# Fitting a minibinder to the edge of a cupin sheet

An exposed β-sheet poses a mixed chemical problem: its edge offers backbone hydrogen bonds, while its face can place greasy side chains beside acids that are costly to take out of water. The target here, a cupin domain-containing protein from Actinomycetota, presented such a site to a 71-residue minibinder. Every structure and every effect on binding described here was computed, and none was measured.

Target sequence: MGATLYELAPDAPETRMHMHFGAEEMFFVLSGRPLFRNQQGNEELAPGDFVFCPEGRAGLHTFSNPTEEPAQILAISAGSFPDVVAYPEHGYAWVATRDPDPELLARGGDPGIIARFEIPIE

Starting binder: SERIQRIARRLRDIARRLLNGEFDDEAFDELEDAFDEMRRALEAAGDRPAVKIRGEAPEIAVRSVQIFRRR

The two are predicted to dock like this:
């Protein structure tokens, strides 16, 4: 389990829309009004709001902050490794491990990403 | 549902304690337990796209960038 405080700058663009097949995520809005998007559409969040993103397509999501104020979101994740993280709008997925592979990381890879493969673009 | 909202309030209260400087293993264990309770409650509810739960604005006195990664 991990917890990370994310700060989204004013006018921050969308993160890459993604879903996890080995992890679940919860998001608590601490400040600001970030924009949450999933397959059901866009929704402005407010301080005190909570979002749960399950594994798979049900948890497909992205965040942005199309406002003049910063936003703070506490992300809490729980899951198993290896995890598969899919980016359907970009046509690829990653296989992630708990511990980084030092040789892949040294070649400019992301920490813990051991493979990349194509998926149908949506 | 009343169960899901109750668990979300518990999760928010635990997270608030962590962000306000209660950085001990007990608080993190409570967070993990509440997270697992929420997962089970959502599975029992059936079809579960990403779920948004409205709440009250938290009172947060302290900020941090990366709180922890366990395991």

The binder's two helices lay across target M26, F28, F50 and F52, and its short strand paired with the backbone of target F50 and F52. In each round a script changed the incumbent, the best design so far. Changes always refer to binder residues.

## Round 1

K52→V in the strand and I67→V in the tail gave a predicted gain and were carried forward. Valine 52 gave up lysine's salt bridge to target E43 but still rested against target E43 and L45, while position 67 loosened its contact with target A3. Valine's preference for strands may have helped, though neither change was tested alone.

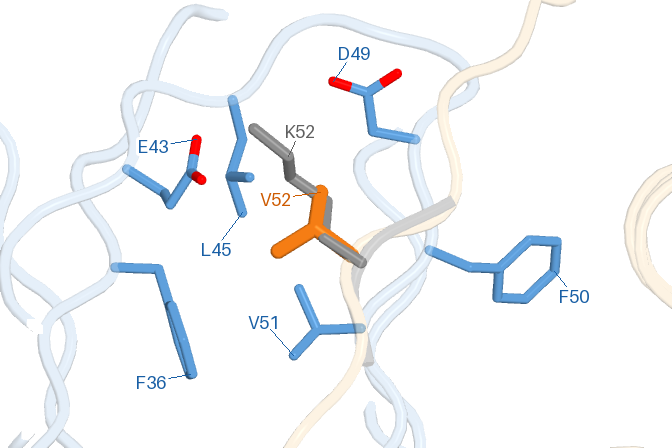
K52→V near target E43 and L45, with the old side chain gray, the new one orange and target residues blue. Throughout, dashed lines are the polar contacts of just the one model drawn; the text counts only contacts that most of the models share.

## Round 2

R12→Q in helix 1 and V52→I in the strand were predicted to weaken binding and were dropped. Glutamine preserved arginine's contacts with target F28, G48 and F50. The larger isoleucine left target L45 for F36 and V51, possibly a poorer fit, but the lost charge at position 12 could also have mattered.

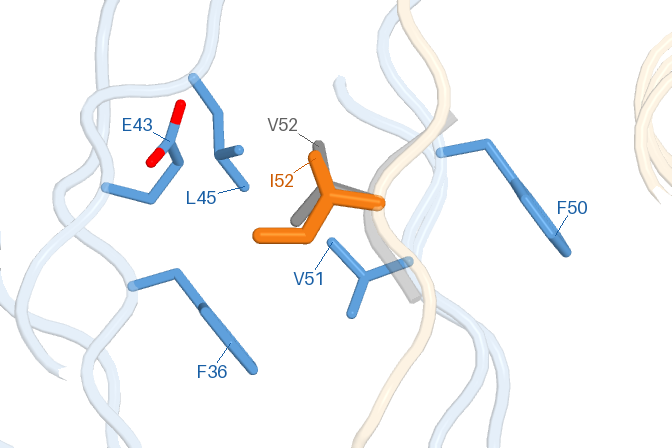
V52→I among target F36, E43, L45 and V51.

## Round 3

A predicted loss followed I53→V and R54→S, at the end of the strand, so the incumbent stayed. Valine maintained backbone pairing and side-chain contact with target F50. Serine replaced arginine's salt bridges to target E43 and D49, and its hydrogen bond to the E44 backbone, with a hydrogen bond to D49. The two effects could not be separated.

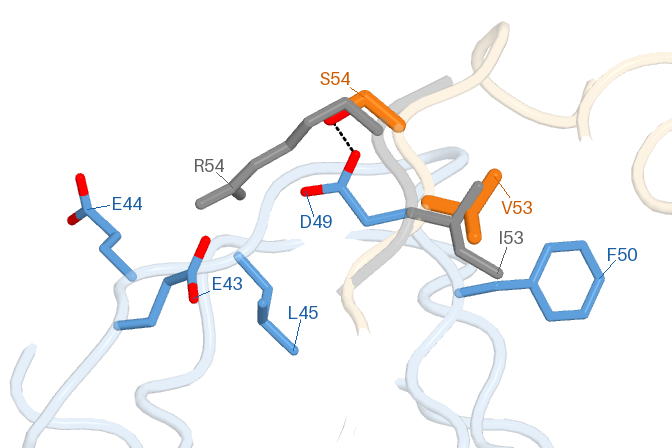
R54→S and I53→V beside target E43, D49 and F50.

## Round 4

R39→M, alone in helix 2, was predicted to stabilize the complex and was kept. Arginine had lain against target E24 and F52, forming a salt bridge with the acid. Methionine touched both and also reached target P54, while binder L11, M38 and I53 gained contact with target F52. A tighter nonpolar cluster around that ring probably outweighed the lost ion pair.

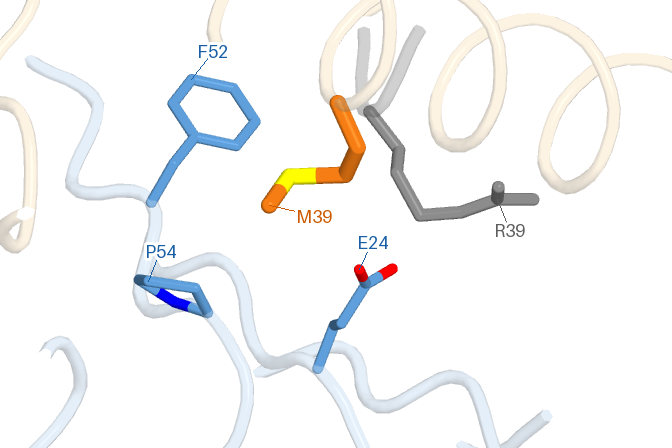
R39→M with target E24, F52 and P54.

## Round 5

F28→L in helix 2, A50→P before the strand and F68→D in the tail were rejected after a predicted loss. Leucine lost phenylalanine's contact with target M1. Proline, which has no amide hydrogen, gave up the backbone bond to target A58 and traded target C53 for N38. Aspartate left target A3 for a salt bridge with target R98. Any of these could have been responsible.

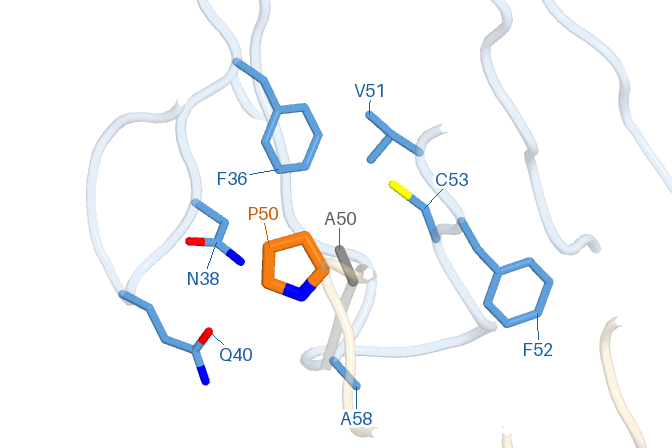
A50→P near target F36, N38, C53 and A58.

## Round 6

R12→Q in helix 1 and G55→T after the strand were predicted to destabilize the complex severely and were discarded. Glutamine held on to target F28 but lost target F50 and the hydrogen bond to the G48 backbone. Threonine bonded to target G48, while glycine's backbone bond to target D49 disappeared. A branched residue may have strained this loop.

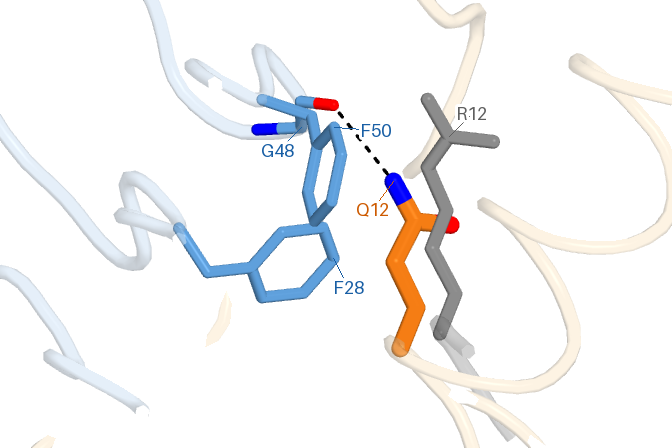
R12→Q with target F28, G48 and F50.

## Round 7

The loop changes A50→P, R63→K and R70→D were predicted to weaken binding, leaving the incumbent in place. Proline again exchanged target C53 and A58 for N38, and position 63 still only grazed target L5. Aspartate 70 swapped a backbone bond to target M1 for a salt bridge with target R98, a pairing that again failed to rescue the combination.

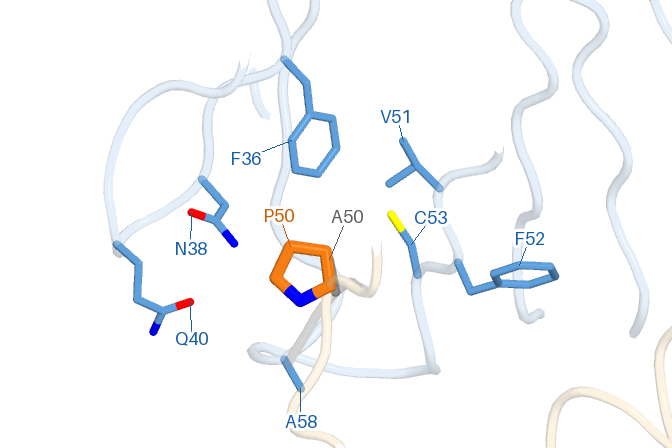
A50→P beside target F36, N38, C53 and A58.

## Round 8

R48→K and G55→T, in the loops flanking the strand, brought a predicted loss and were set aside. Position 48 remained at the fringe of the interface. Threonine traded the bond to target D49 for hydrogen bonding to G48 and contact with F50, while binder R12 lost its own bond to target G48. The new bonding may simply have displaced a better arrangement.

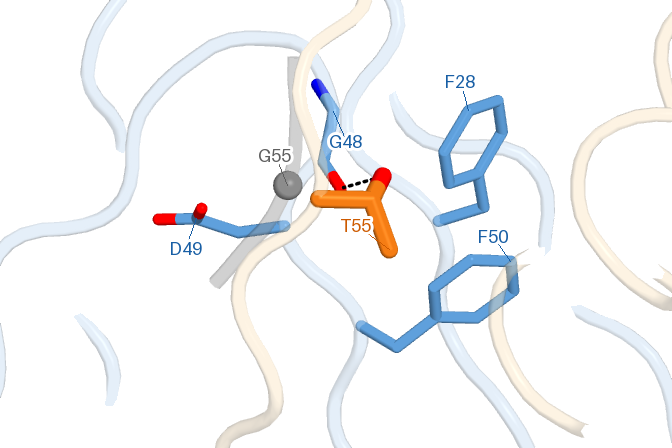
G55→T near target G48, D49 and F50.

## Round 9

A15→L in helix 1 and V65→L in the tail were predicted to strengthen binding and joined the incumbent. Alanine 15 had reached only target F28, whereas leucine spanned target F28 and F50. Position 65 stayed against target L5. Fuller coverage of the aromatic face is a plausible explanation, although it was not isolated.

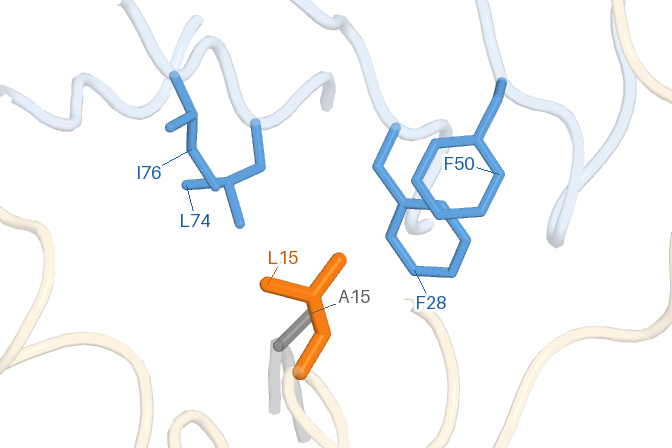
A15→L with target F28, F50, L74 and I76.

## Round 10

E32→Q and R40→A in helix 2, with R54→L after the strand, left predicted binding about level and were not adopted. Position 32 still met target M1, but the salt bridges from position 40 to target E24 and from 54 to target E43 and D49 vanished. The binder shifted, altering its backbone pairing and bringing its L15 against target L74 and I76, which may have compensated.

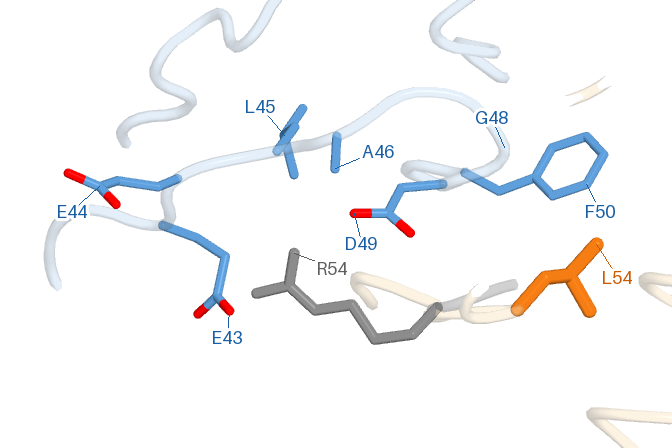
R54→L near target E43, E44 and D49.

## Round 11

L42→I in helix 2 and I60→V in the long final loop made no clear predicted difference, and the incumbent stood. Either isomer at position 42 contacted target F52, and shortening residue 60 removed only a glancing contact with target L30.

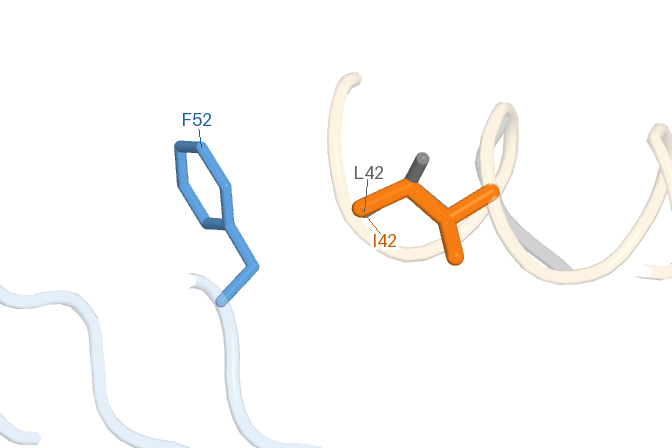
L42→I beside target F52.

## Round 12

P49→G, A50→P and E56→P, on either side of the strand, produced a predicted gain and were retained. Glycine 49 largely released target Q40 and A58, and position 56 stayed peripheral. Proline 50 again forfeited the bond to target A58, but now nestled among target F36, N38, C53 and G59. A flexible neighbor may have let it settle as it had not in rounds 5 and 7, though its other companions also differed.

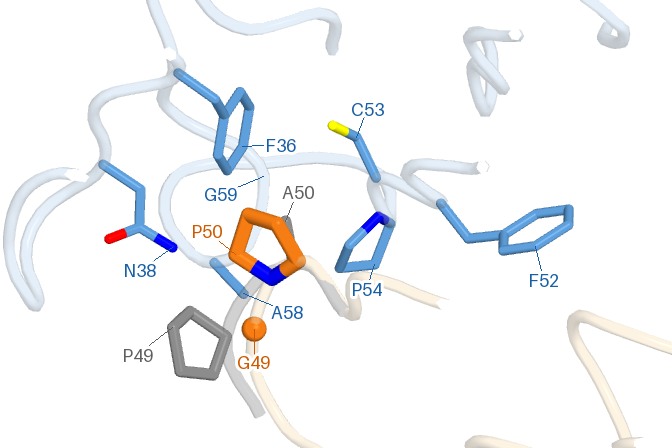
A50→P and P49→G among target F36, N38, C53 and G59.

## Round 13

Predicted binding held steady with R40→Q in helix 2 and V62→K in the final loop, so neither was kept. Glutamine lost the salt bridge to target E24, and position 62 had no lasting contact in either form. As in round 10, that bridge appeared dispensable.

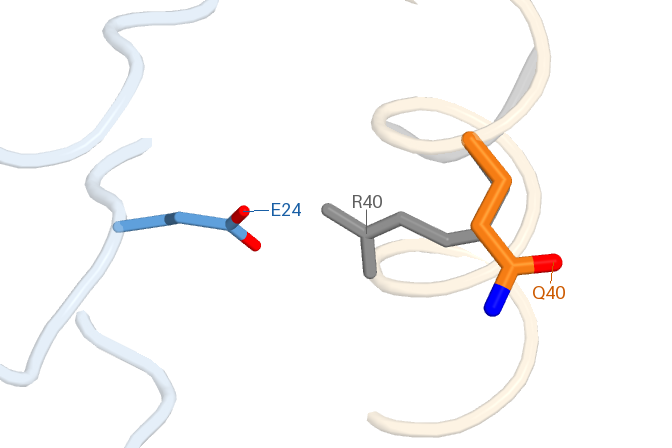
R40→Q near target E24.

## Round 14

R54→Q alone, just past the strand, was predicted to be roughly neutral and was not taken up. Glutamine leaned on target D49 without arginine's salt bridges or its bond to the target E44 backbone. These interactions apparently added little net stability, so their absence alone is unlikely to explain round 3.

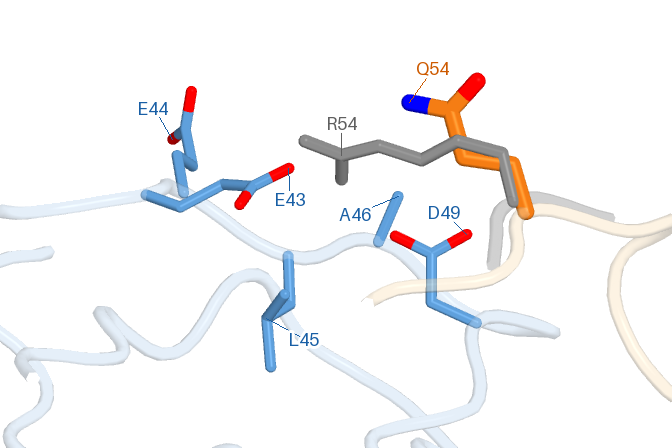
R54→Q with target E43, E44 and D49.

## Round 15

The loop changes F23→T and A57→P amounted to a predicted tie, and the incumbent remained. Position 23 had no persistent contact before or after. Proline only brushed target P47, where alanine had sat more firmly, suggesting a minor contact.

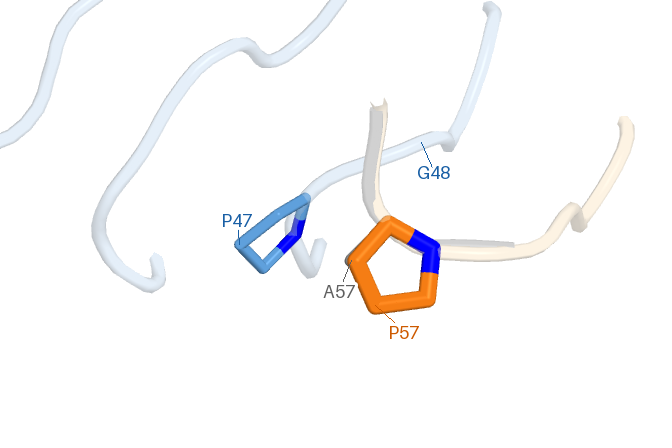
A57→P beside target P47 and G48.

## Round 16

G55→S after the strand and L65→I in the tail were predicted to destabilize the complex and were dropped. Serine kept the backbone bond to target D49, and residue 65 moved from target L30 to L5 and L74. Binder R12 lost its bond to target G48. That bond disappeared with every replacement of glycine 55, hinting that a side chain here disturbs the local fit.

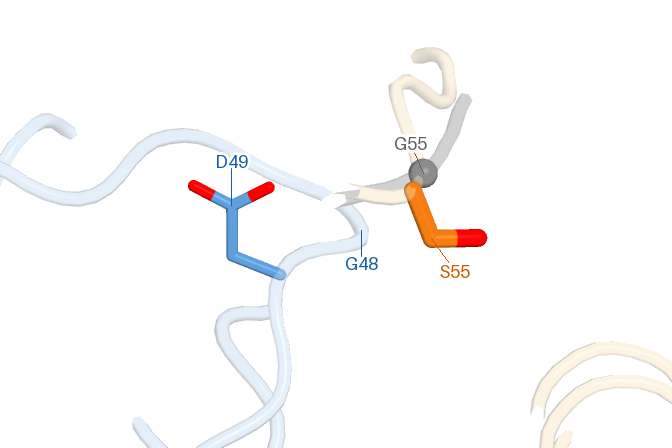
G55→S with target G48 and D49.

## Round 17

G49→L and A57→G, both in loops, caused a large predicted loss and were rejected. Leucine made firmer contact with target P54, while glycine 57 drew back from target P47. These modest differences do not explain the size of the loss.

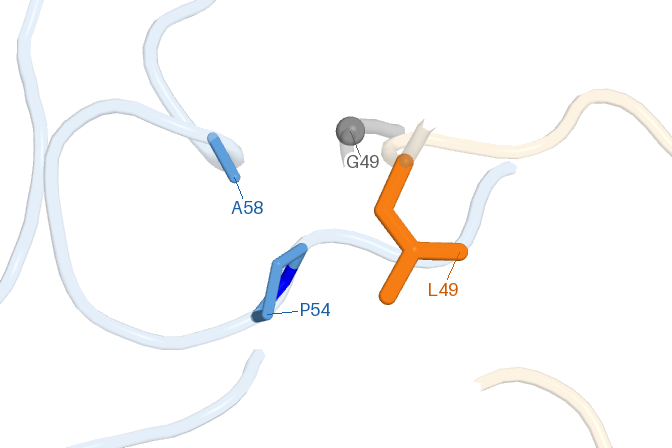
G49→L near target P54 and A58.

## Round 18

M39→R in helix 2 and I53→L in the strand were predicted to weaken binding and were not kept. Leucine preserved the pairing with target F50 and contact with target F52. Arginine touched target E24 but lost methionine's contacts with target F52 and P54. This agreed with round 4, although leucine may have contributed.

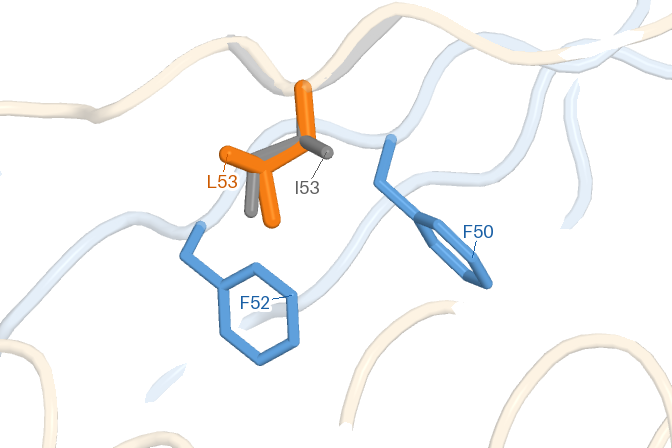
I53→L beside target F50 and F52.

## The final design

The round 12 design was the best overall, with a large predicted gain over the start and a confidently modelled interface. It carried A15→L, R39→M, P49→G, A50→P, K52→V, E56→P, V65→L and I67→V.

Final binder: SERIQRIARRLRDILRRLLNGEFDDEAFDELEDAFDEMMRALEAAGDRGPVVIRGPAPEIAVRSLQVFRRR

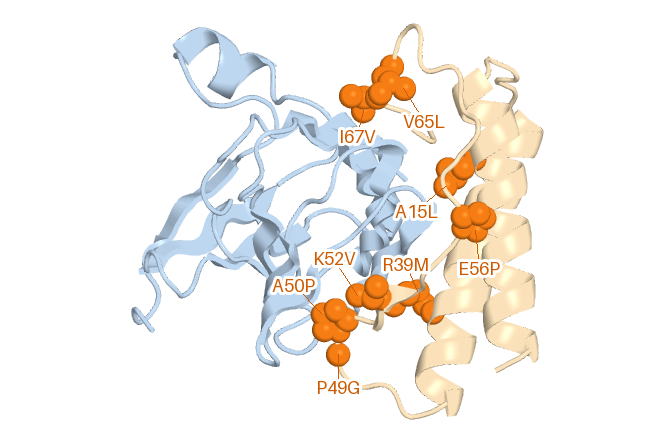
The final complex, with the target pale blue, the binder pale orange and side chains that differ from the start as orange spheres.

## What this target wants

The predictions favor nonpolar coverage of target M26, F28, F50 and F52, supplied by binder L11, L15, F35, M38, M39 and L42. Methionine over arginine at 39 has the most direct support. At the sheet edge, they favor backbone pairing through binder V51 and I53, with a compact valine between them. Proline at 50 was favored only alongside glycine 49 and proline 56.

The salt bridges from binder positions 40 and 54 appear optional, and tail aspartates reaching target R98 occurred only in predicted losses. On the weaker evidence of combined changes, the predictions favor keeping binder R12 and avoiding both a side chain at 55 and the pairing of a bulky residue at 49 with glycine at 57.